# Reading a nanobody interface, one mutation at a time

The target is the cytotoxic translational repressor of a toxin-antitoxin stability system from Candidatus Kaiserbacteria.

Target sequence: MEWTFFFSQQAEKFLAHRHLPDTFAIEPVRRAIQKLMGEVVAVDLRKTSGKWVNCYRVRTGKVRVIFSINFERYHVLIEVVDNRGSVYR

Starting nanobody, numbered sequentially along the chain: QVQLVESGGGVVQPGRSLRLSCAASGSISNIIDMGWYRQAPGKQRELVASIVTSNGNTNYADSVKGRFTISRDNSKNTMYLQMNSLKPEDTAVYYCYAEKLDDDGGYFNSAYDYWGQGTQVTVSS

Backbone model:
Amino acid sequence: MEWTFFFSQQAEKFLAHRHLPDTFAIEPVRRAIQKLMGEVVAVDLRKTSGKWVNCYRVRTGKVRVIFSINFERYHVLIEVVDNRGSVYR
Amino acid sequence: QVQLVESGGGVVQPGRSLRLSCAASGSISNIIDMGWYRQAPGKQRELVASIVTSNGNTNYADSVKGRFTISRDNSKNTMYLQMNSLKPEDTAVYYCYAEKLDDDGGYFNSAYDYWGQGTQVTVSS
Repeated sequence: MEWTFFFSQQAEKFLAHRHLPDTFAIEPVRRAIQKLMGEVVAVDLRKTSGKWVNCYRVRTGKVRVIFSINFERYHVLIEVVDNRGSVYR
Repeated sequence: QVQLVESGGGVVQPGRSLRLSCAASGSISNIIDMGWYRQAPGKQRELVASIVTSNGNTNYADSVKGRFTISRDNSKNTMYLQMNSLKPEDTAVYYCYAEKLDDDGGYFNSAYDYWGQGTQVTVSS
């Protein structure tokens, strides 16, 4: 099965502004999917809460990715790509 | 906002074929995924087949792989389910769905599912 990735406008803007390819966000999310499906994978993954309830977060370097997964339909919504430890609220 | 109209259900003998159609109208921009669910008496609704609108990628339930084919006619905003080699266990109400994403404020605030009213498929000797 092939996973399809959809990017929010916020996520697309962040990647474009930083000159990062889509694979920058997709690669850690693929590792997160493997872990969620029961594979032993080293990835900084956790469930989110509040505004992002029902989402997951993965971290890669100074960047975090917030996403949701539809396991039945094999698609991923990339909601947020931003800097870890940003002081901006 | 999205209206889905199904057709093509009916009563057929095992081994025969049916073709379901689902015509979409209304606010059809940003539909990312379309497909079919089914629900048999006493069972949970299950995904039968789906198609991603941007790239044509498909997904099938294991129970229908090799027998059912989903396709889409973009010029008519119509989706089809070709059901070959039908079996009694395929008896169910079949529902067309469309998944639409709203991107409000720069995030996917909602993914909305739209559903047809269902069409009965009965496979019986």

Every structure and every outcome here is computed, not measured: a variant rises or falls according to how favorably a structure prediction model rates its interface with the target.

## 1. Leu101→Asn with Phe108→Leu

What happens when two CDR3 residues of the starting design change together, Leu101→Asn and Phe108→Leu?

The variant is a far poorer predicted binder, so the starting design remains the incumbent. There, the binder's Leu101 rests against the target's Leu77, while Phe108 is packed among Phe6, Phe7, Ser8, Leu77 and Glu79 and its backbone hydrogen-bonds to Glu79. With both mutations the model finds no placement it trusts, so no new contacts can be read. Both changes cut apolar bulk beside an apolar patch, a likely cause, but the pair cannot show which matters more.

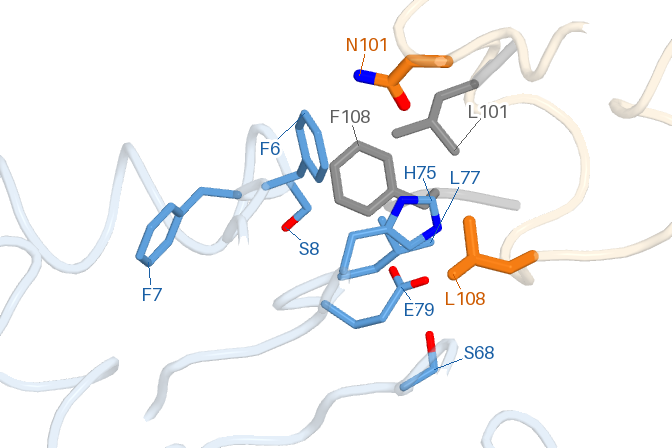
Leu101→Asn and Phe108→Leu laid onto the earlier design's pose, with the old side chains gray, the new ones orange and target residues including Phe6, Leu77 and Glu79 blue. Here and below, any dashes link polar atoms that lie close in one sampled model; the description keeps to bonds found in a majority of the models.

## 2. Tyr97→Gly with Asp103→Glu

Can CDR3 give up an aromatic ring at one position, Tyr97→Gly, while lengthening an acid at another, Asp103→Glu?

By the score this variant is greatly inferior, and the incumbent stands. Before the change, the binder's Tyr97 lies against the target's Arg73, and Asp103 only grazes Gln9. Afterwards the predicted pose is too uncertain to interpret. Glycine has no side chain to cover Arg73, which may be the larger loss, since aspartate and glutamate carry the same charge. This trial alone cannot separate the two.

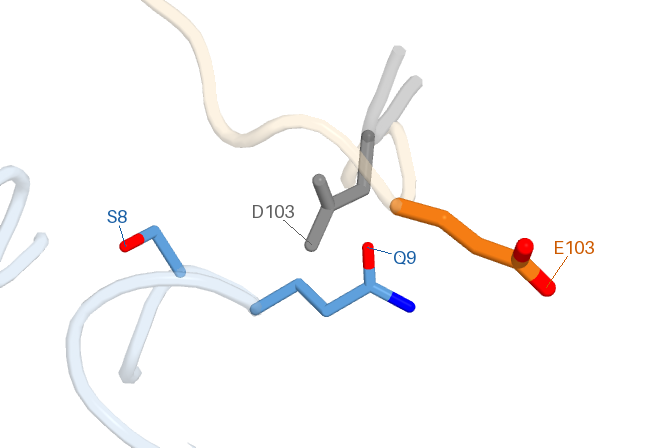
Asp103→Glu, drawn with the target's Ser8 and Gln9.

## 3. Leu101→Tyr

Leu101 returns, this time alone: what does Leu101→Tyr do?

It is predicted to be advantageous, and the variant becomes the new incumbent, carrying Tyr101 forward. The contacts do not explain why. The binder's Leu101 packs against the target's Leu77, whereas Tyr101 holds no lasting contact with the target, and the neighboring Tyr107 loses its packing on Val80. The lesson is one of caution: a tally of contacts and a predicted ranking can disagree.

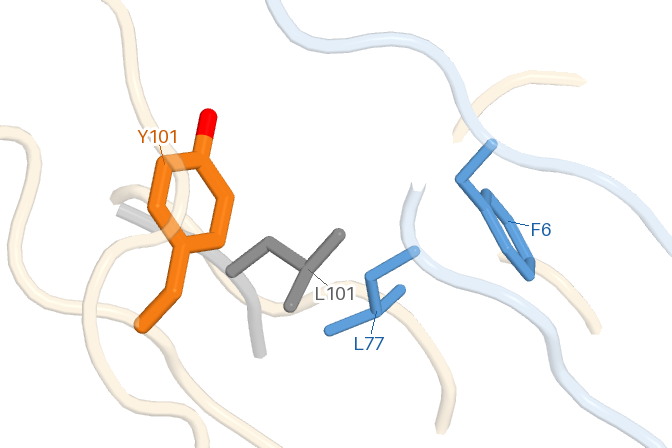
Leu101→Tyr, drawn with the target's Phe6 and Leu77.

## 4. Tyr97→Trp with Phe108→Tyr

Would two aromatic-for-aromatic swaps in CDR3, Tyr97→Trp and Phe108→Tyr, be safe?

The pair is predicted to be severely damaging, and the incumbent keeps its place. In it, Tyr97 covers the target's Arg73 and Phe108 fills the apolar site around Phe6, Phe7 and Leu77. The variant has no reliable predicted pose. Trp97 is bulkier and Tyr108 brings a polar hydroxyl to a mostly apolar site; either could be at fault. Keeping a ring is evidently not enough for the pair.

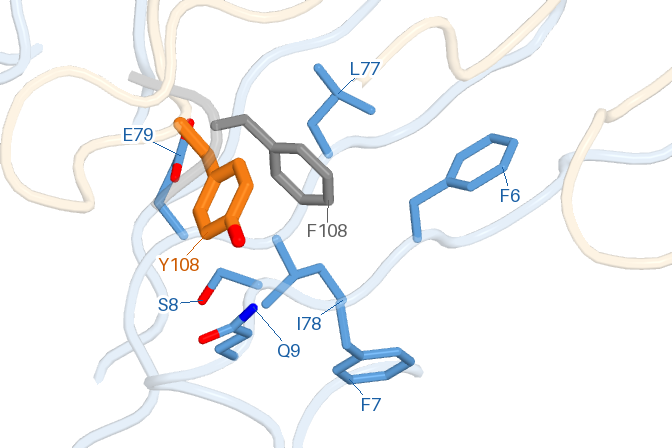
Phe108→Tyr laid onto the earlier design's pose, with target residues including Phe6, Phe7, Leu77 and Glu79.

## 5. Phe108→Leu

If Phe108→Leu is made by itself, does an apolar but non-aromatic side chain suffice?

No: this is a poorer predicted binder, by a plain margin, and Phe108 stays in the incumbent. Much of the old interface survives. Leu108 still packs on the target's Phe6, Phe7, Ser8 and Leu77, and its backbone keeps the hydrogen bond to Glu79. Only the packing on Glu79 disappears. Leucine is smaller and lacks a ring, so it probably fills this site less completely.

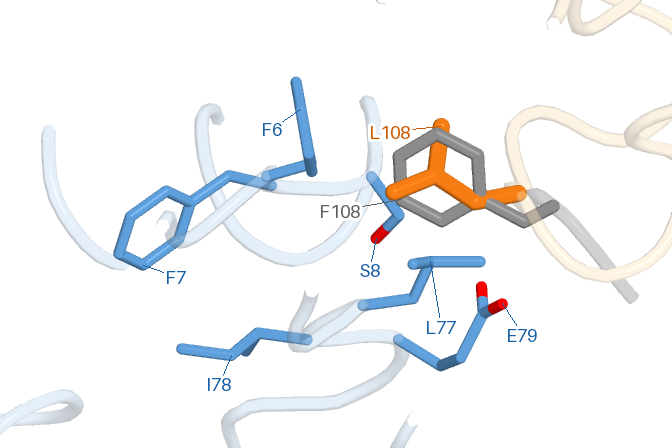
Phe108→Leu, drawn with target residues including Phe6, Phe7, Leu77 and Glu79.

## 6. Asp33→Ser with Ser110→Gly

What if an acid in CDR1 is neutralized, Asp33→Ser, while a CDR3 side chain is removed, Ser110→Gly?

Together these mutations are predicted to boost binding, and both are carried into the new incumbent. Position 33 hardly changes: aspartate and serine alike make only slight contact with the target's Arg73 and His75. Position 110 goes from no stable contact to a backbone hydrogen bond with Glu79. Elsewhere in the binder, Tyr97 gains a hydrogen bond to Arg73 and Tyr107 packs on Val80. Glycine's small size may help the backbone approach Glu79, but the gain belongs to the pair.

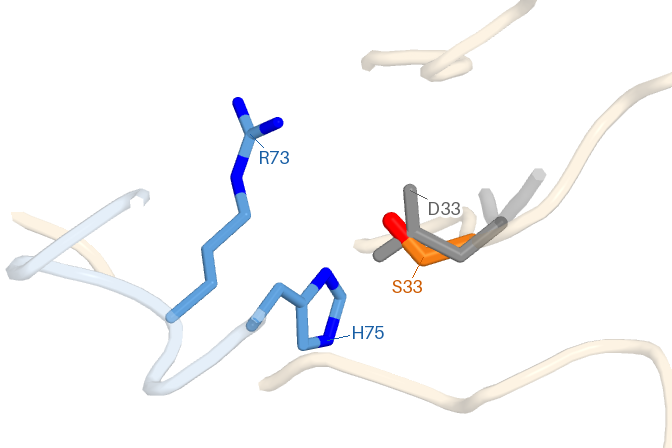
Asp33→Ser, drawn with the target's Arg73 and His75.

## 7. Phe108→His

Can histidine, still a ring but a more polar one, replace the CDR3 phenylalanine in Phe108→His?

The mutation is predicted to diminish binding, and the incumbent is retained. Phe108 had packed on the target's Phe6, Phe7, Ser8, Leu77 and Glu79 and held Glu79 through its backbone. His108 merely brushes Trp52 and Glu79. A polar ring is probably a poor match for the apolar surroundings that phenylalanine occupies.

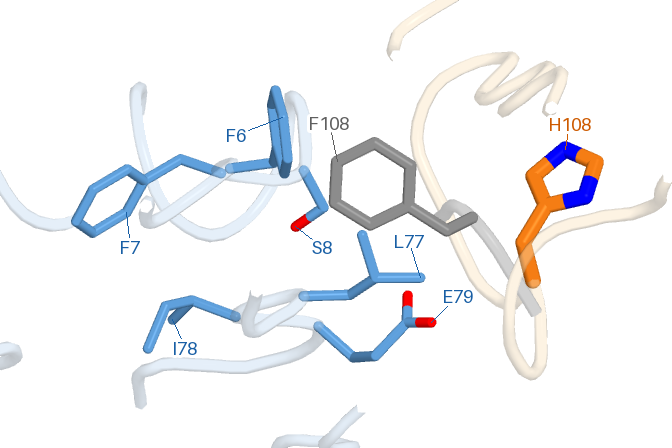
Phe108→His, drawn with target residues including Phe6, Phe7, Leu77 and Glu79.

## 8. Asn109→Ser

Asn109 in CDR3 meets the target through its backbone; does its side chain matter, then, in Asn109→Ser?

By the score the variant is far inferior, so Asn109 remains. The direct contact looks untouched: the backbone at 109 still hydrogen-bonds to the target's Glu79. The losses lie nearby, where Gly106 drops its backbone pairing with Gln10 and Gly110 its backbone bond to Glu79. The smaller serine may support this stretch of the loop less well, although the contacts cannot prove it.

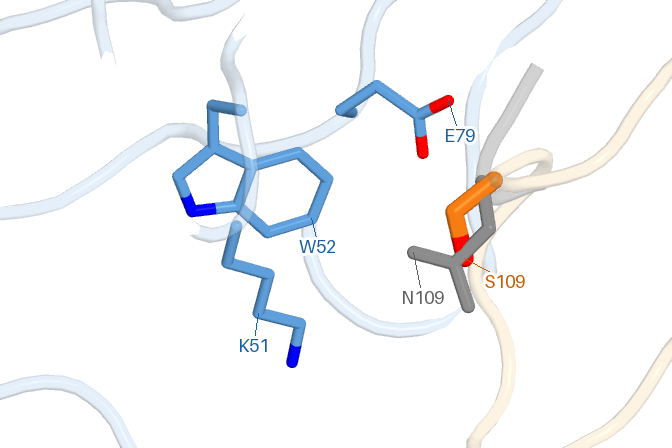
Asn109→Ser, drawn with the target's Lys51, Trp52 and Glu79.

## 9. Val52→Arg

How does CDR2 fare when a small apolar residue becomes a long, charged one, Val52→Arg?

Very badly: it is a much poorer predicted binder, and the incumbent is unchanged. Val52 packs on the target's Phe6. With Arg52, the model offers no pose firm enough to describe. A positive charge is likely costly beside an apolar ring, and arginine is also much larger than valine.

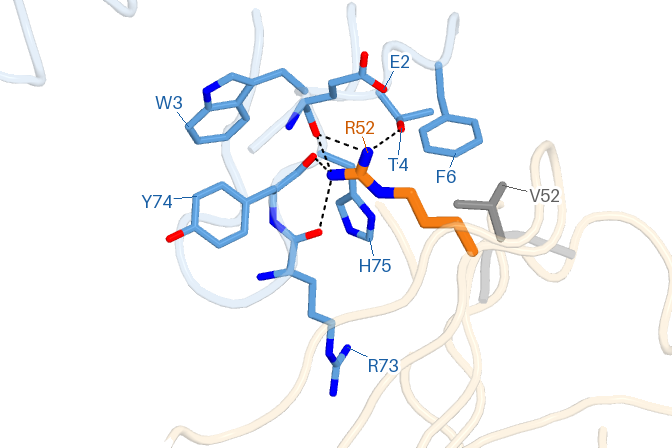
Val52→Arg, drawn with target residues including Thr4, Phe6, Arg73 and His75.

## 10. Ile32→Leu with Asn109→Ser

Does Asn109→Ser behave differently when accompanied by Ile32→Leu in CDR1?

The pair is predicted to be tolerated: it ranks about level with the incumbent, which is kept. The binder's Ile32 packs on the target's Phe6, and Leu32 reaches both Phe6 and Leu77. At 109, the backbone bond to Glu79 persists with serine. Since serine alone fared far worse, the added apolar contact from Leu32 may compensate, though Leu32 is not tested by itself.

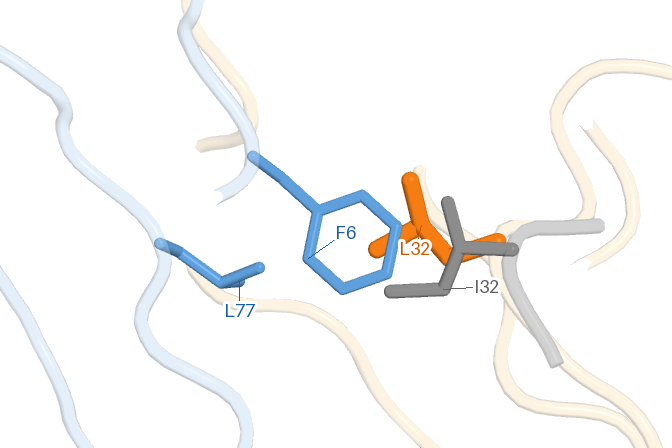
Ile32→Leu, drawn with the target's Phe6 and Leu77.

## 11. Tyr97→Gly

What does Tyr97→Gly do in CDR3 with no second mutation beside it?

It is predicted to be highly damaging, and Tyr97 stays in the incumbent. That tyrosine both packs on and hydrogen-bonds to the target's Arg73. Once it becomes glycine, the predicted complex is no longer dependable. The simplest inference is that Arg73 needs a side chain against it. This mutation is therefore harmful on its own, which fits the earlier failure alongside Asp103→Glu without clearing the glutamate.

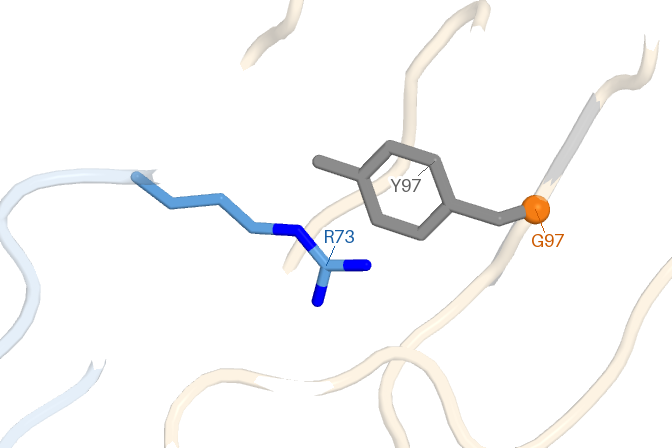
Tyr97→Gly laid onto the earlier design's pose, drawn with the target's Arg73.

## 12. Phe108→His with Asn109→Ser

What becomes of CDR3 when neighboring residues change together, Phe108→His and Asn109→Ser?

The variant is a poorer predicted binder, and the incumbent holds. This time the whole pose shifts. His108 loses steady contact with the target, and Ser109 just touches Glu79. Gly106 gives up its backbone pairing with Gln9 and Gln10, and Tyr107 its packing on Gln10. New contacts appear, with Glu99 on His75 and Tyr101 both on Leu77 and hydrogen-bonded to Glu79, yet they do not restore the ranking. Losing the apolar Phe108 probably contributes.

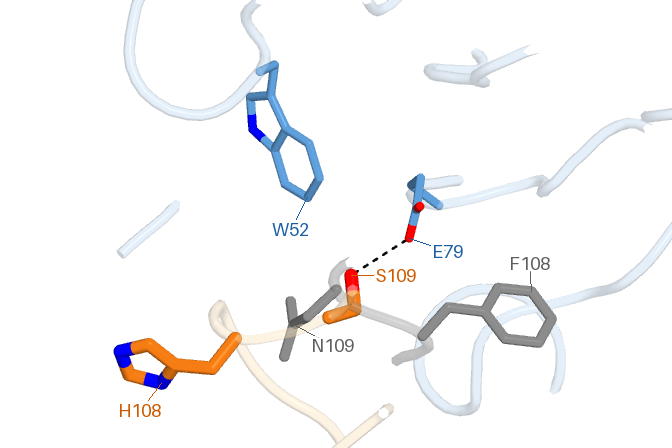
Phe108→His and Asn109→Ser, with the old binder laid onto the new pose and the target's Trp52 and Glu79 drawn.

## 13. Gly106→Thr with Asp113→Ser

Can CDR3 accept a side chain at a glycine, Gly106→Thr, and lose an acid, Asp113→Ser, at once?

This pair is predicted to be strongly damaging, leaving the incumbent in place. Gly106 pairs backbone to backbone with the target's Gln9 and Gln10, while Asp113 forms a salt bridge with Arg73. The variant yields no trustworthy pose. Serine cannot supply the negative charge that Arg73 had opposite it, and threonine adds bulk where glycine had none; their shares of the damage remain unknown.

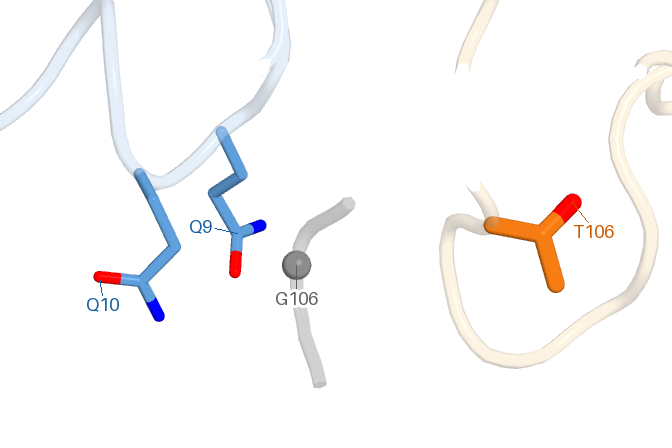
Gly106→Thr laid onto the earlier design's pose, drawn with the target's Gln9 and Gln10.

## 14. Asn109→Gln

If serine is too small at 109, might a longer amide do better, as in Asn109→Gln?

It does not; the variant is inferior by the score, and Asn109 is kept. Yet its contacts look richer. Gln109 retains the backbone bond to the target's Glu79, and its side chain adds packing on Lys51 and Trp52 and a hydrogen bond to the backbone of Lys51. The contacts leave the decline unexplained, though the longer side chain may carry a cost they do not show.

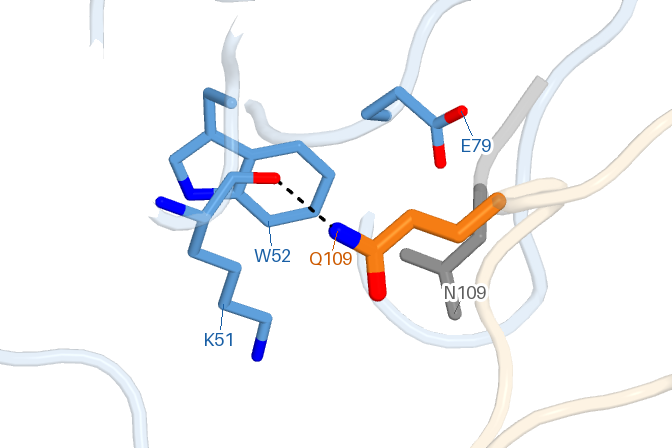
Asn109→Gln, drawn with the target's Lys51, Trp52 and Glu79.

## 15. Tyr107→Ile with Gly110→Asp

What follows in CDR3 from trading a ring for an aliphatic chain, Tyr107→Ile, and a glycine for an acid, Gly110→Asp?

Predicted binding falls sharply, and the incumbent survives. Tyr107 spans the target's Gln10, Trp52, Glu79 and Val80, and Gly110 offers Glu79 a backbone hydrogen bond. No credible pose emerges for the variant. Placing aspartate near the like-charged Glu79 is a plausible problem, as is losing the tyrosine ring, but the two effects are not separated.

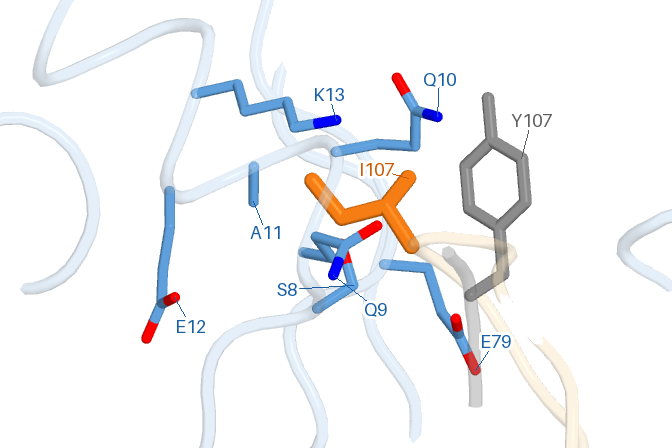
Tyr107→Ile laid onto the earlier design's pose, with target residues including Gln9, Gln10 and Glu79.

## 16. Val52→Leu with Glu99→Gln

Is a larger apolar residue in CDR2, Val52→Leu, compatible with neutralizing a CDR3 acid, Glu99→Gln?

Not in this combination, which is a far poorer predicted binder; the incumbent stays. Val52 packs on the target's Phe6, and Glu99 has a salt bridge with Arg73 plus a hydrogen bond to His75. The variant's pose cannot be relied on. Glutamine is nearly the size of glutamate but uncharged, so the lost salt bridge is a reasonable suspect. Whether Leu52 also hurts is left open.

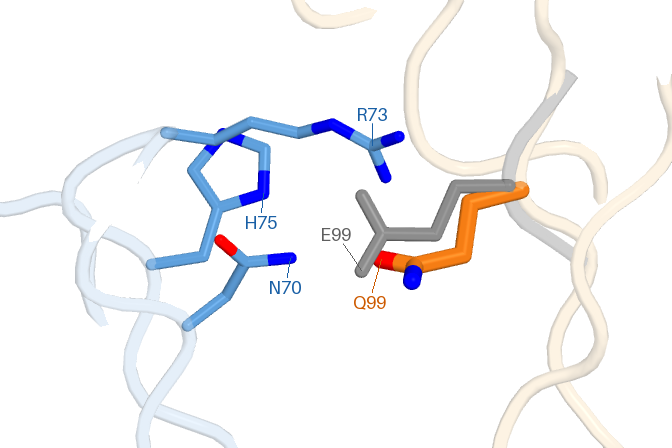
Glu99→Gln laid onto the earlier design's pose, drawn with the target's Asn70, Arg73 and His75.

## 17. Val52→Ile with Tyr97→Phe

And if CDR2 gains one more carbon, Val52→Ile, while CDR3 loses a hydroxyl, Tyr97→Phe?

This variant is a better predicted binder and becomes the incumbent, with Ile52 and Phe97 carried forward. Ile52 packs on the target's Thr4, Phe6 and His75, where valine reached only Phe6. Phe97 still packs on Arg73 but gives up tyrosine's hydrogen bond. Nearby in CDR2, Asn55 now hydrogen-bonds to Thr4, and Asn59 packs on Tyr74 and bonds to the backbone of Glu72. Extra apolar contact from Ile52 may outweigh the lost bond, though the mutations are tested only together.

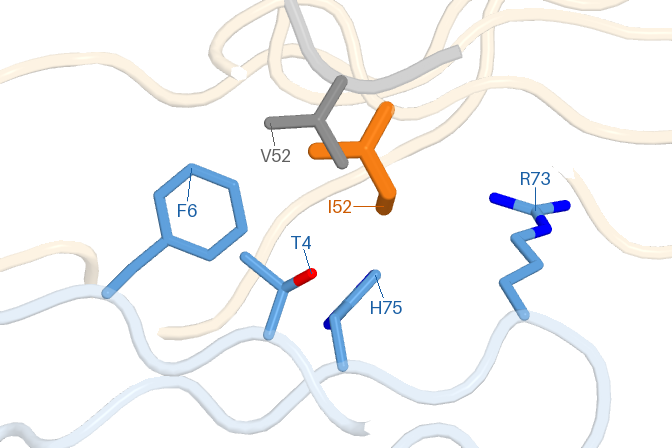
Val52→Ile, drawn with the target's Thr4, Phe6, Arg73 and His75.

## 18. Tyr107→Phe with Asn109→Ser

Does CDR3 tolerate losing the hydroxyl in Tyr107→Phe when Asn109→Ser is made too?

The model predicts heavy damage, and the incumbent is not displaced. Phe107 keeps its packing on the target's Gln10, Trp52 and Glu79 but loses Val80. Ser109 no longer has a stable contact, and the backbone bonds from both 109 and Gly110 to Glu79 are gone. Serine at 109 has already proved harmful alone in an earlier incumbent, so it may account for much of this; the cost of Phe107 stays uncertain.

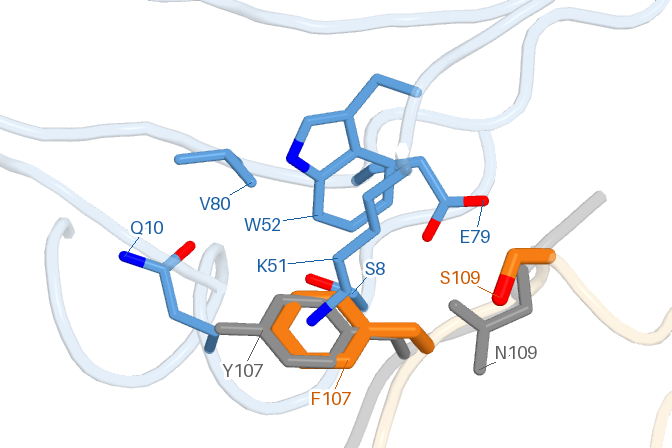
Tyr107→Phe and Asn109→Ser, with target residues including Gln10, Trp52, Glu79 and Val80.

## 19. Ile32→Val

How much can one carbon matter in CDR1, in Ile32→Val?

A great deal, by this prediction: the variant is far inferior, and the incumbent remains. Ile32 packs on the target's Phe6 and Leu77, while the smaller Val32 keeps only Phe6. In CDR2, Ile52 loses His75 and Asn55 its hydrogen bond to Thr4. Leu47 moves from Glu72 to Arg73, Glu99 adds packing on Arg73, and Tyr101 packs on Leu77, but these gains do not rescue the ranking. Reduced apolar bulk is the likeliest reason.

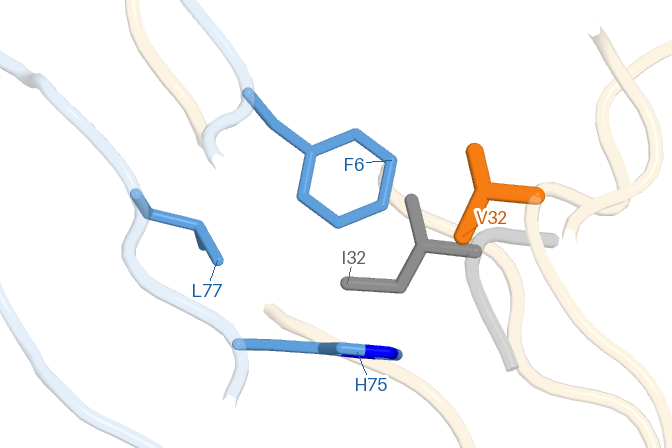
Ile32→Val, drawn with the target's Phe6, His75 and Leu77.

## The best design and what this target wants

The overall best is the incumbent carrying Ser33, Ile52, Phe97, Tyr101 and Gly110, a far better predicted binder than the start.

Final nanobody: QVQLVESGGGVVQPGRSLRLSCAASGSISNIISMGWYRQAPGKQRELVASIITSNGNTNYADSVKGRFTISRDNSKNTMYLQMNSLKPEDTAVYYCFAEKYDDDGGYFNGAYDYWGQGTQVTVSS

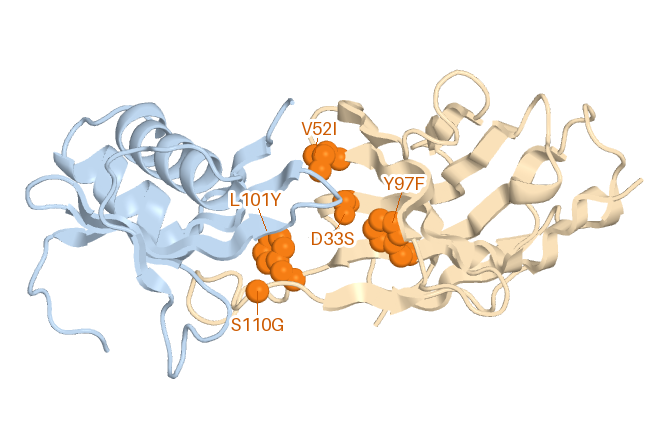
The whole final complex, with the target pale blue, the binder pale orange and the side chains that differ from the start shown as orange spheres.

The predictions favor apolar side chains facing the target's Phe6 and Leu77. Phenylalanine at 108 is the clearest case, since leucine and histidine each fall short alone. At 32, isoleucine is favored over the smaller valine, and leucine is tolerated alongside Ser109. At 52, isoleucine appears in a successful pair, whereas arginine is strongly disfavored.

Around the target's Arg73, the predictions favor an aromatic residue at 97: glycine fails alone, while phenylalanine succeeds together with Ile52. Acids at 99 and 113 suit this positive charge, although each was removed only alongside another mutation.

Along the target's Gln9, Gln10 and Glu79, the backbone of CDR3 does much of the work. Glycines at 106 and 110 look worth keeping, with the caution that both were tested only in pairs. Asparagine is the safest choice at 109, and tyrosine at 107 is the sensible default, though neither of its replacements was tried alone. Tyrosine at 101 is favored for reasons the contacts do not reveal.

What to avoid, then, is shrinking the apolar core, putting charge beside Phe6, stripping the cover from Arg73, or assuming that more contacts must mean a better predicted binder.